User: Which surface of the target, a phage tail assembly chaperone, does this minibinder cover?

Target: MLSRESILAADDLPREEVSIPEWNGTVFVQTMTGTERDRLEAAYNKEPGKDFRARMAVATVCDETGKRLFSEKDILPLGTKSAAALDRILEVAMRLSAFTKKDVDALEGNSNASPSEDSASSSH

Starting binder: MSREEFIRRIRRLIAKAERRVRELEAEGAPEEVRREAEDVLAFLKYLLKRILAAGDNFYAGLSEEEIRAKSELIRRILDELERAL

Predicted starting complex, target first:
Amino acid sequence: MLSRESILAADDLPREEVSIPEWNGTVFVQTMTGTERDRLEAAYNKEPGKDFRARMAVATVCDETGKRLFSEKDILPLGTKSAAALDRILEVAMRLSAFTKKDVDALEGNSNASPSEDSASSSH
Amino acid sequence: MSREEFIRRIRRLIAKAERRVRELEAEGAPEEVRREAEDVLAFLKYLLKRILAAGDNFYAGLSEEEIRAKSELIRRILDELERAL
């Protein structure tokens, strides 16, 4: 049973180390708070989709302590970086955003595949 | 507009965006223009994942007026993304 104390003490912002070969190193990708997600989505009310991958990186890429590495000034420079590197970051950010594997598989299945195996179903 | 109607529209726009990215690549379009289309595609996929994850909660707890406002906002976003393609 959850309590006020256990909820407030819980580290509910998981982060994952991500290897970025294109940059010869690693970064961490952290989930957004509900407030950060609302800010990101509010920005897209004004300019839907513009610089989306770079903006996601600014919102989620951090060091091992959760301190963000980039700020708004970095959106344009990040936009010029390797698409593959940004896609690696985006994939992790999307997974950590509490999307289920079924949601991801449904997206991918509609683009190219018959429903082949349900063995891709997994925990978490 | 219902959650399911938005899902169908987003899937159609994703297919359109994928074709647009291929067209721009085949034309040798400037890198900036290709990136814009790729960002639109990535954002459409983000929206789809968000709507799928919401499930039955997509309009939960909202008044009729709040549902109408949310639906109108999403429709305007999709209209702008479609124009960008």

Advisor: A mostly helical patch, where the target's hydrophobic Phe52, Met56 and Met94 lie among charged Arg37, Glu41 and Arg53. The binder's second helix crosses it, and its third meets the target's Pro48 loop. All structures and outcomes here are computed, not measured.

User: On helix 2, Phe43 touches target Tyr44, Pro48, Gly49 and Phe52, and Arg50 pairs with target Glu41. Does p.Phe43Tyr + p.Arg50Ser tend to improve or spoil binding?

Advisor: It is predicted to spoil it. Tyr43 keeps the same neighbours, but Ser50 makes no lasting contact, so the lost salt bridge is the likelier cause.

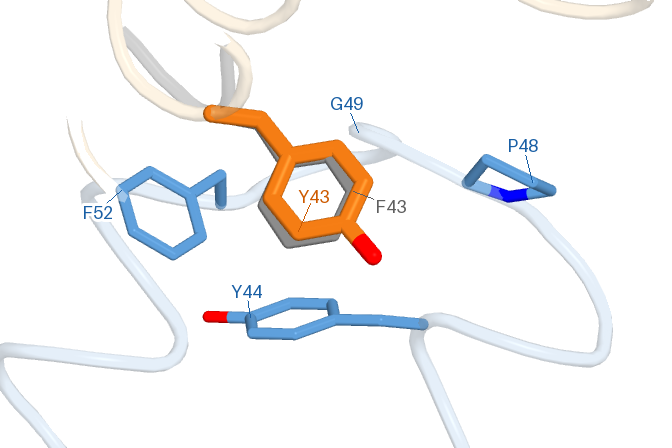
p.Phe43Tyr beside target Tyr44, Pro48 and Phe52, with the old side chain gray, the new orange and target residues blue. Dashes in these pictures mark polar contacts in a single prediction; the text follows the consensus of the predictions, so the two can differ.

User: Tyr46, on helix 2, hydrogen-bonds to target Glu41 and covers the hydrophobic patch; Glu80, on helix 3, touches target Pro48. With p.Phe43Leu + p.Tyr46Lys + p.Glu80Asn, is binding tightened or loosened?

Advisor: Greatly loosened, by the look of the prediction, which finds no reliable placement. Lysine's charge against a hydrophobic surface is one plausible cause.

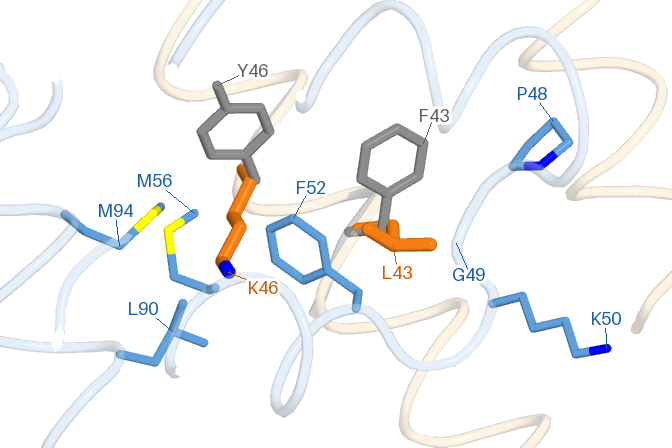
p.Tyr46Lys and p.Phe43Leu overlaid on the earlier pose, near target Phe52, Met56 and Met94.

User: Arg11, on helix 1, grazes target Ala106; Glu38, on helix 2, pairs with target Arg53. Would p.Arg11Gly + p.Glu38Lys compromise the hold?

Advisor: Yes, severely in the model, leaving the pose uncertain. Lysine removes a salt bridge and glycine may destabilize helix 1, but their effects are not separated.

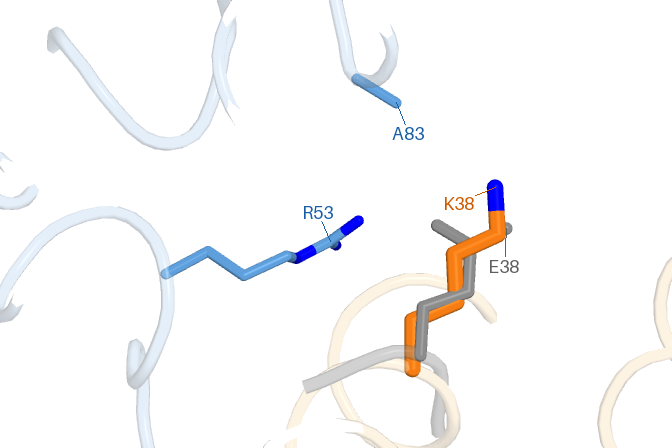
p.Glu38Lys overlaid on the earlier pose, near target Arg53 and Ala83.

User: On helix 2, Asp39 binds the backbone and side chain of target Arg53, while Leu48 has no stable partner. True or false: p.Asp39Leu + p.Leu48Phe + p.Glu80Leu changes binding very little.

Advisor: False; predicted binding deteriorates sharply, and no dependable complex emerges. Leucine can make neither of Asp39's polar bonds, which may explain it.

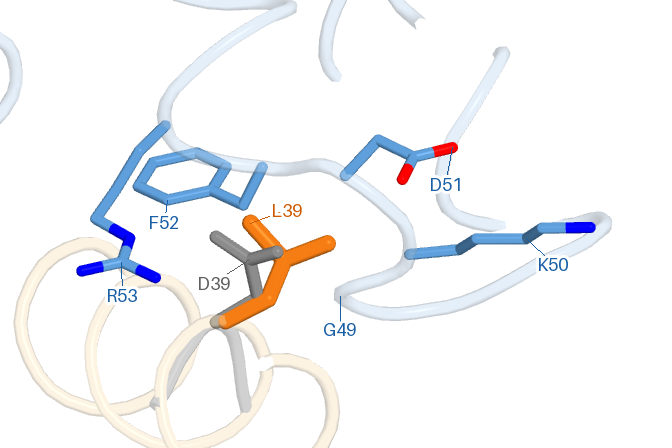
p.Asp39Leu overlaid on the earlier pose, near target Asp51, Phe52 and Arg53.

User: Arg35, on helix 2, hydrogen-bonds to the backbone of target Gly79. Is p.Arg35Leu + p.Tyr46Gln enhancing, neutral or detrimental for affinity?

Advisor: Strongly detrimental, as computed, with no clear docking position. Losing both that bond and Tyr46's aromatic packing probably costs too much.

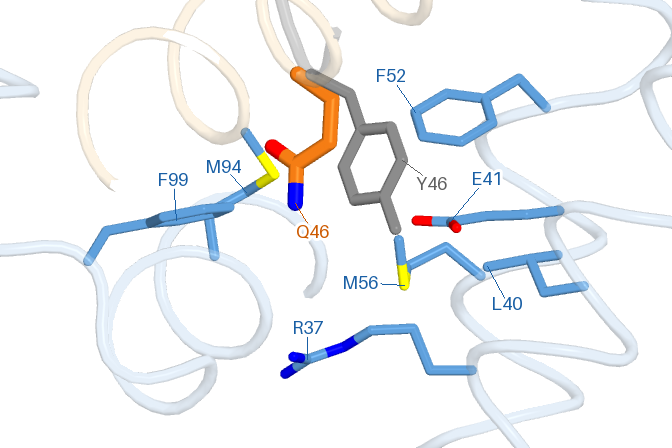
p.Tyr46Gln overlaid on the earlier pose, near target Glu41, Phe52 and Met56.

User: Lys49, on helix 2, lies against target Met94, Phe99 and Leu107. Does the p.Tyr46Trp + p.Lys49Met mutant hold on more tightly?

Advisor: Seemingly not; its predicted grip stays similar. The binder shifts, Trp46 keeps only target Phe52, and Met49 meets target Met94, Ala98 and Leu107. New contacts from binder Arg11 and Leu52 to target Ala106 may offset the losses.

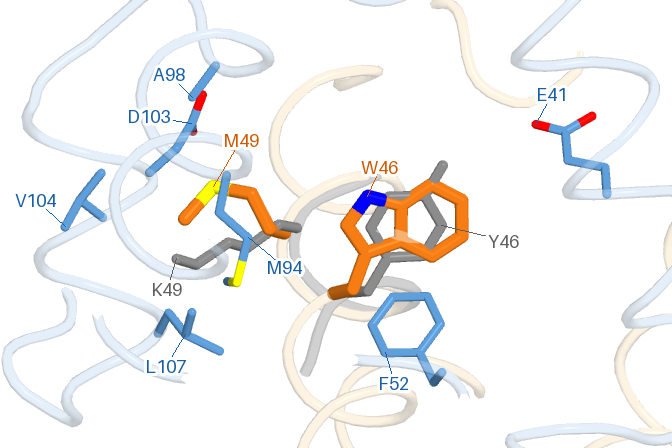
p.Tyr46Trp and p.Lys49Met near target Glu41, Phe52 and Met94.

User: Leu81, on helix 3, rests on target Pro48. Does p.Lys49Val + p.Leu81Thr improve or spoil binding?

Advisor: Neither, in the prediction, so the start remains the best design so far. In a shifted pose, Val49 touches target Met94 and Ala98, and Thr81 still reaches Pro48. Smaller side chains apparently suffice.

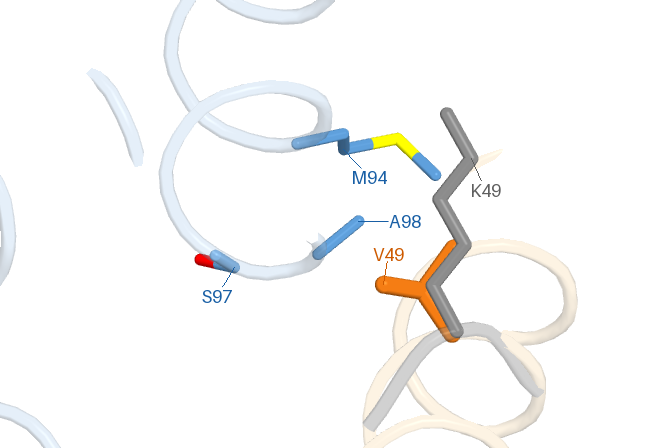
p.Lys49Val near target Met94, Ser97 and Ala98, with the old binder overlaid on the new pose.

User: Returning to the partners of target Arg53 and Met94, does p.Glu38Arg + p.Lys49Tyr tighten or loosen binding?

Advisor: It tightens predicted binding, making this the best design so far. The binder repositions, with Arg38 against target Arg53 and Ala83, and Tyr49 against target Met94, Ala98 and Phe99. Packing may outweigh the repulsion between the arginines.

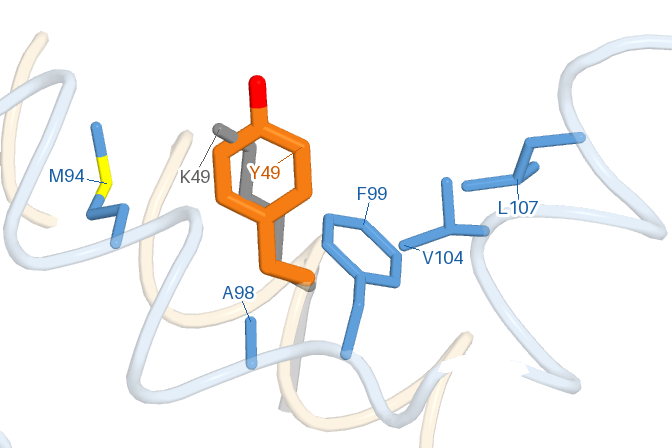
p.Lys49Tyr near target Met94, Ala98 and Phe99.

User: Ala15, on helix 1, has no regular target contact. Would adding p.Ala15Glu + p.Tyr49Arg compromise the hold?

Advisor: Unlikely; the modelled hold stays about the same, and neither change is kept. Arg49 lies on target Met94 and hydrogen-bonds to its backbone, perhaps compensating for the lost ring.

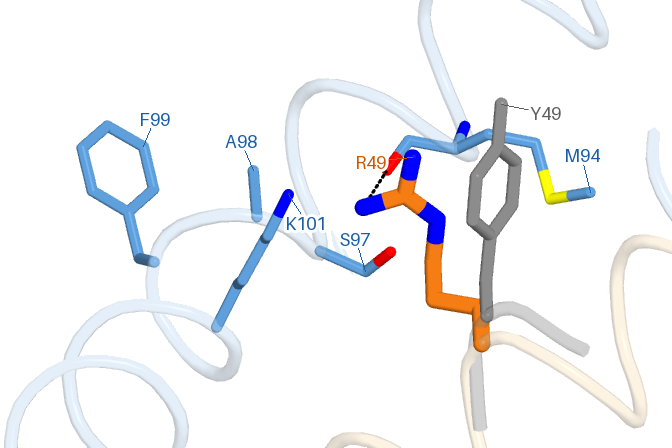
p.Tyr49Arg near target Met94, Ala98 and Phe99.

User: Phe43 still faces target Tyr44 and the Pro48 loop, and Tyr49 target Met94. True or false: p.Phe43Gly + p.Tyr49Leu changes binding very little.

Advisor: False; predicted binding improves, and both changes carry forward. The Gly43 backbone hydrogen-bonds to target Tyr44, while Leu49 contacts target Met94, Ser97 and Ala98. Less bulk may let the helix settle closer, though either change could be responsible.

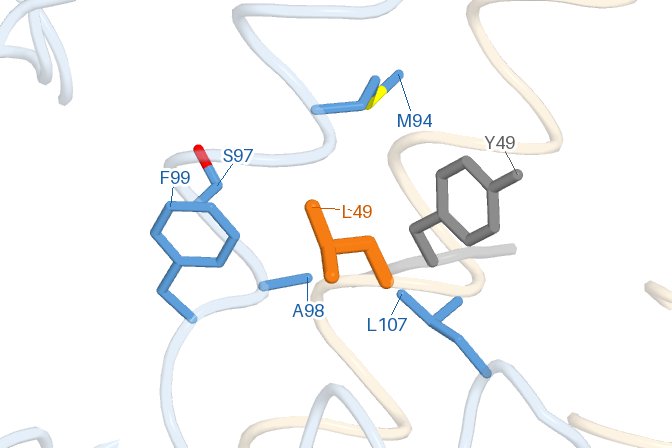
p.Tyr49Leu near target Met94, Ser97 and Ala98.

User: Arg11 only brushes target Ala106, as Val40 and Leu47 on helix 2 do target Gly49 and Tyr44, respectively. Classify p.Arg11Gln + p.Val40Ile + p.Leu47Met: enhancing, neutral or detrimental?

Advisor: Enhancing for computed affinity, so this becomes the best design so far. Gln11 loses contact and Ile40 stays marginal, but Met47 settles against target Tyr44. Binder Asp39 gains packing with target Phe52 and Arg53, and binder Ala42 with target Leu90. Flexible methionine may improve the fit, but it is not tested alone.

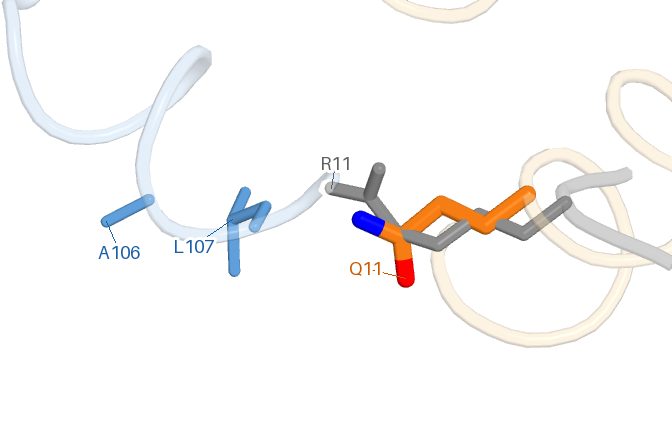
p.Arg11Gln near target Ala106 and Leu107.

User: Glu80 and Leu81 both touch target Pro48. Does the p.Glu80Trp + p.Leu81Ser mutant hold on more tightly?

Advisor: Seemingly not; its expected grip is similar, and it is set aside. Trp80 covers target Pro48 and Gly49, while Ser81 hardly reaches Pro48. Gains and losses, here and elsewhere, may cancel.

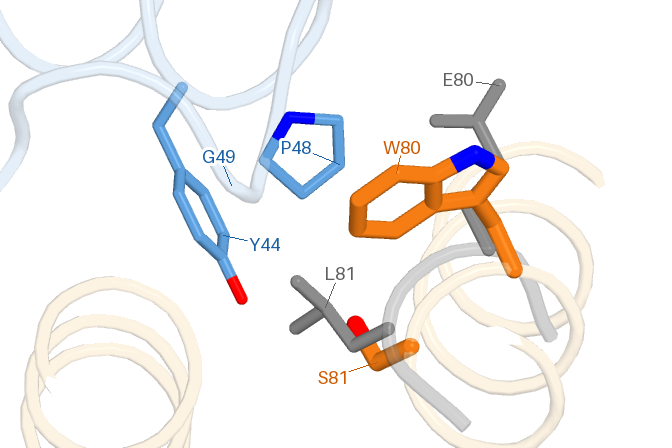
p.Glu80Trp and p.Leu81Ser near target Tyr44, Pro48 and Gly49.

User: Arg35 bonds to target Gly79, Arg38 now pairs with target Asp87, and Lys45 on helix 2 skims target Met94. Does p.Arg35Lys + p.Arg38Tyr + p.Lys45Glu improve or spoil binding?

Advisor: It spoils predicted binding badly, leaving no trustworthy pose. Tyrosine cannot form that salt bridge, and lysine may not reproduce the backbone bond.

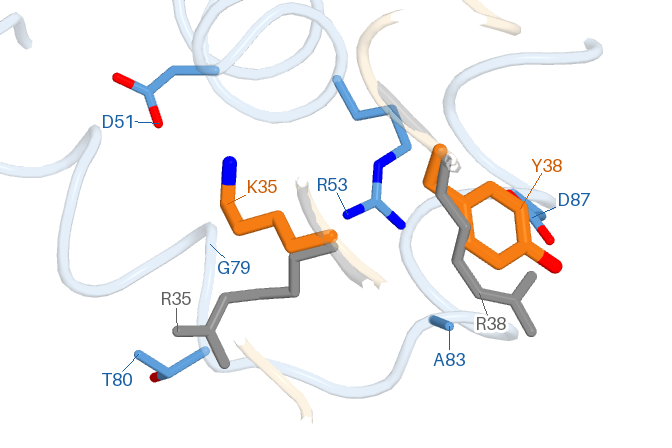
p.Arg38Tyr and p.Arg35Lys overlaid on the earlier pose, near target Arg53, Gly79 and Asp87.

User: Binder Ala53, on helix 2, has no consistent contact, and Leu81 sits on target Pro48. With p.Ala53Trp + p.Leu81Tyr, is binding tightened or loosened?

Advisor: Much loosened, according to the model. The large rings might crowd the interface or the binder's fold, but there are no reliable contacts to explain it.

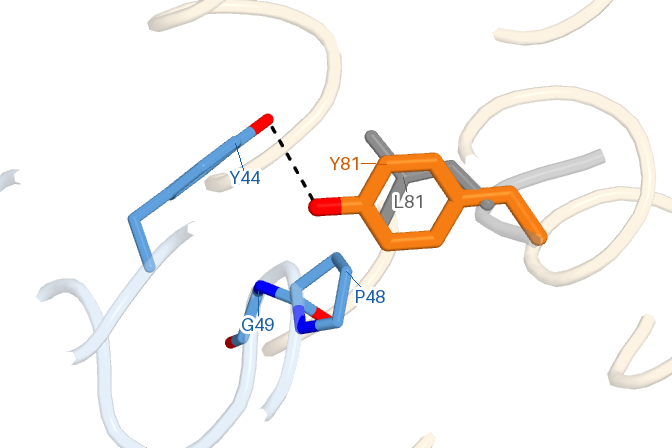
p.Leu81Tyr near target Tyr44, Pro48 and Gly49.

User: Neither Gln11 nor helix 3's Ala84 steadily engages the target. Would p.Gln11Arg + p.Ala84Lys compromise the hold?

Advisor: Unlikely; the predicted hold is much the same, and the changes are dropped. Arg11 bonds to the backbone of target Ala106 and Lys84 grazes target Pro48, but Arg38 loses its salt bridge, possibly evening things out.

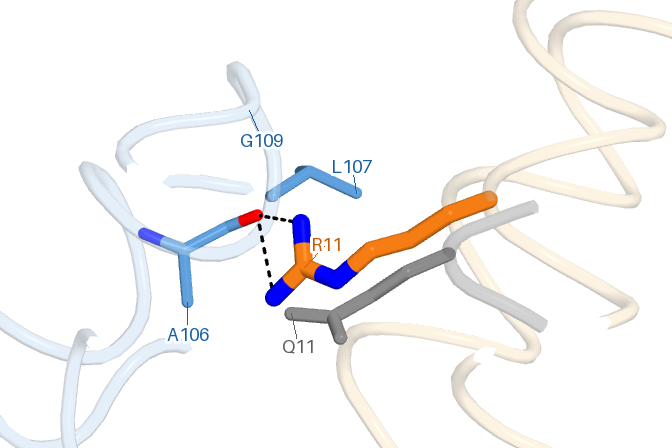
p.Gln11Arg near target Ala106, Leu107 and Gly109.

User: Tyr46 contacts target Leu40, Glu41, Phe52, Met56 and Met94; Leu49 touches target Met94 and Ala98. True or false: p.Tyr46Leu + p.Leu49Phe + p.Ala53Glu changes binding very little.

Advisor: False; computed binding deteriorates greatly, with no credible placement. Losing tyrosine's ring and hydroxyl is a likely cause, though the other changes may contribute.

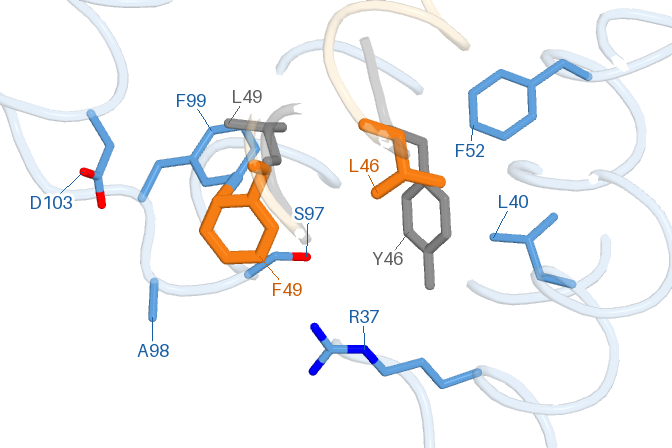
p.Tyr46Leu and p.Leu49Phe overlaid on the earlier pose, near target Leu40, Phe52 and Ala98.

User: Which design is best overall, and what does this target want?

Advisor: The one carrying p.Arg11Gln + p.Glu38Arg + p.Val40Ile + p.Phe43Gly + p.Leu47Met + p.Lys49Leu. It is predicted to bind far better than the start, with a confidently modelled interface.

Its sequence: MSREEFIRRIQRLIAKAERRVRELEAEGAPEEVRREARDILAGLKYMLLRILAAGDNFYAGLSEEEIRAKSELIRRILDELERAL

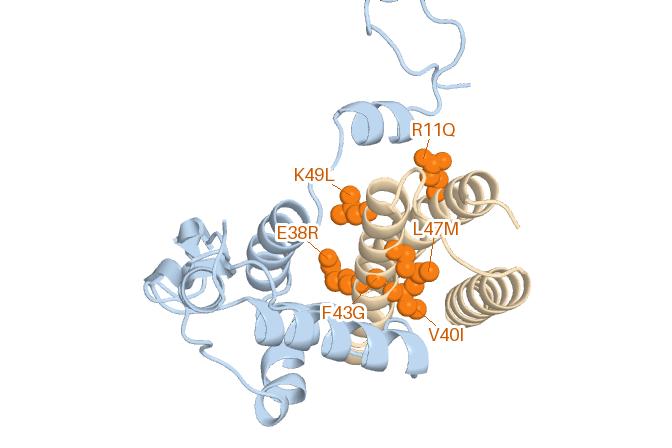
The final complex, with the target pale blue, the binder pale orange and side chains differing from the start as orange spheres.

The predictions favor an interface carried by helix 2, with an aromatic residue at binder position 46 over target Phe52. Tyrosine there also reaches target Met56 and Met94 and bonds to Glu41. Around it, they favor matched polar groups: binder Arg35, Arg38, Asp39 and Arg50 meet the target's Gly79 backbone, Asp87, Arg53 and Glu41, respectively.

Glycine at binder position 43 and methionine at 47 appear to suit target Tyr44. Position 49 accepts varied side chains that reach target Met94, with leucine in the best design, and helix 3 tolerates some variation against target Pro48.

The predictions disfavor mutants that remove the ring at 46, replace Arg35, Asp39 or Arg50, or put large rings at both 53 and 81 of the binder. Every mutant combines changes, so these single-position preferences remain inferences.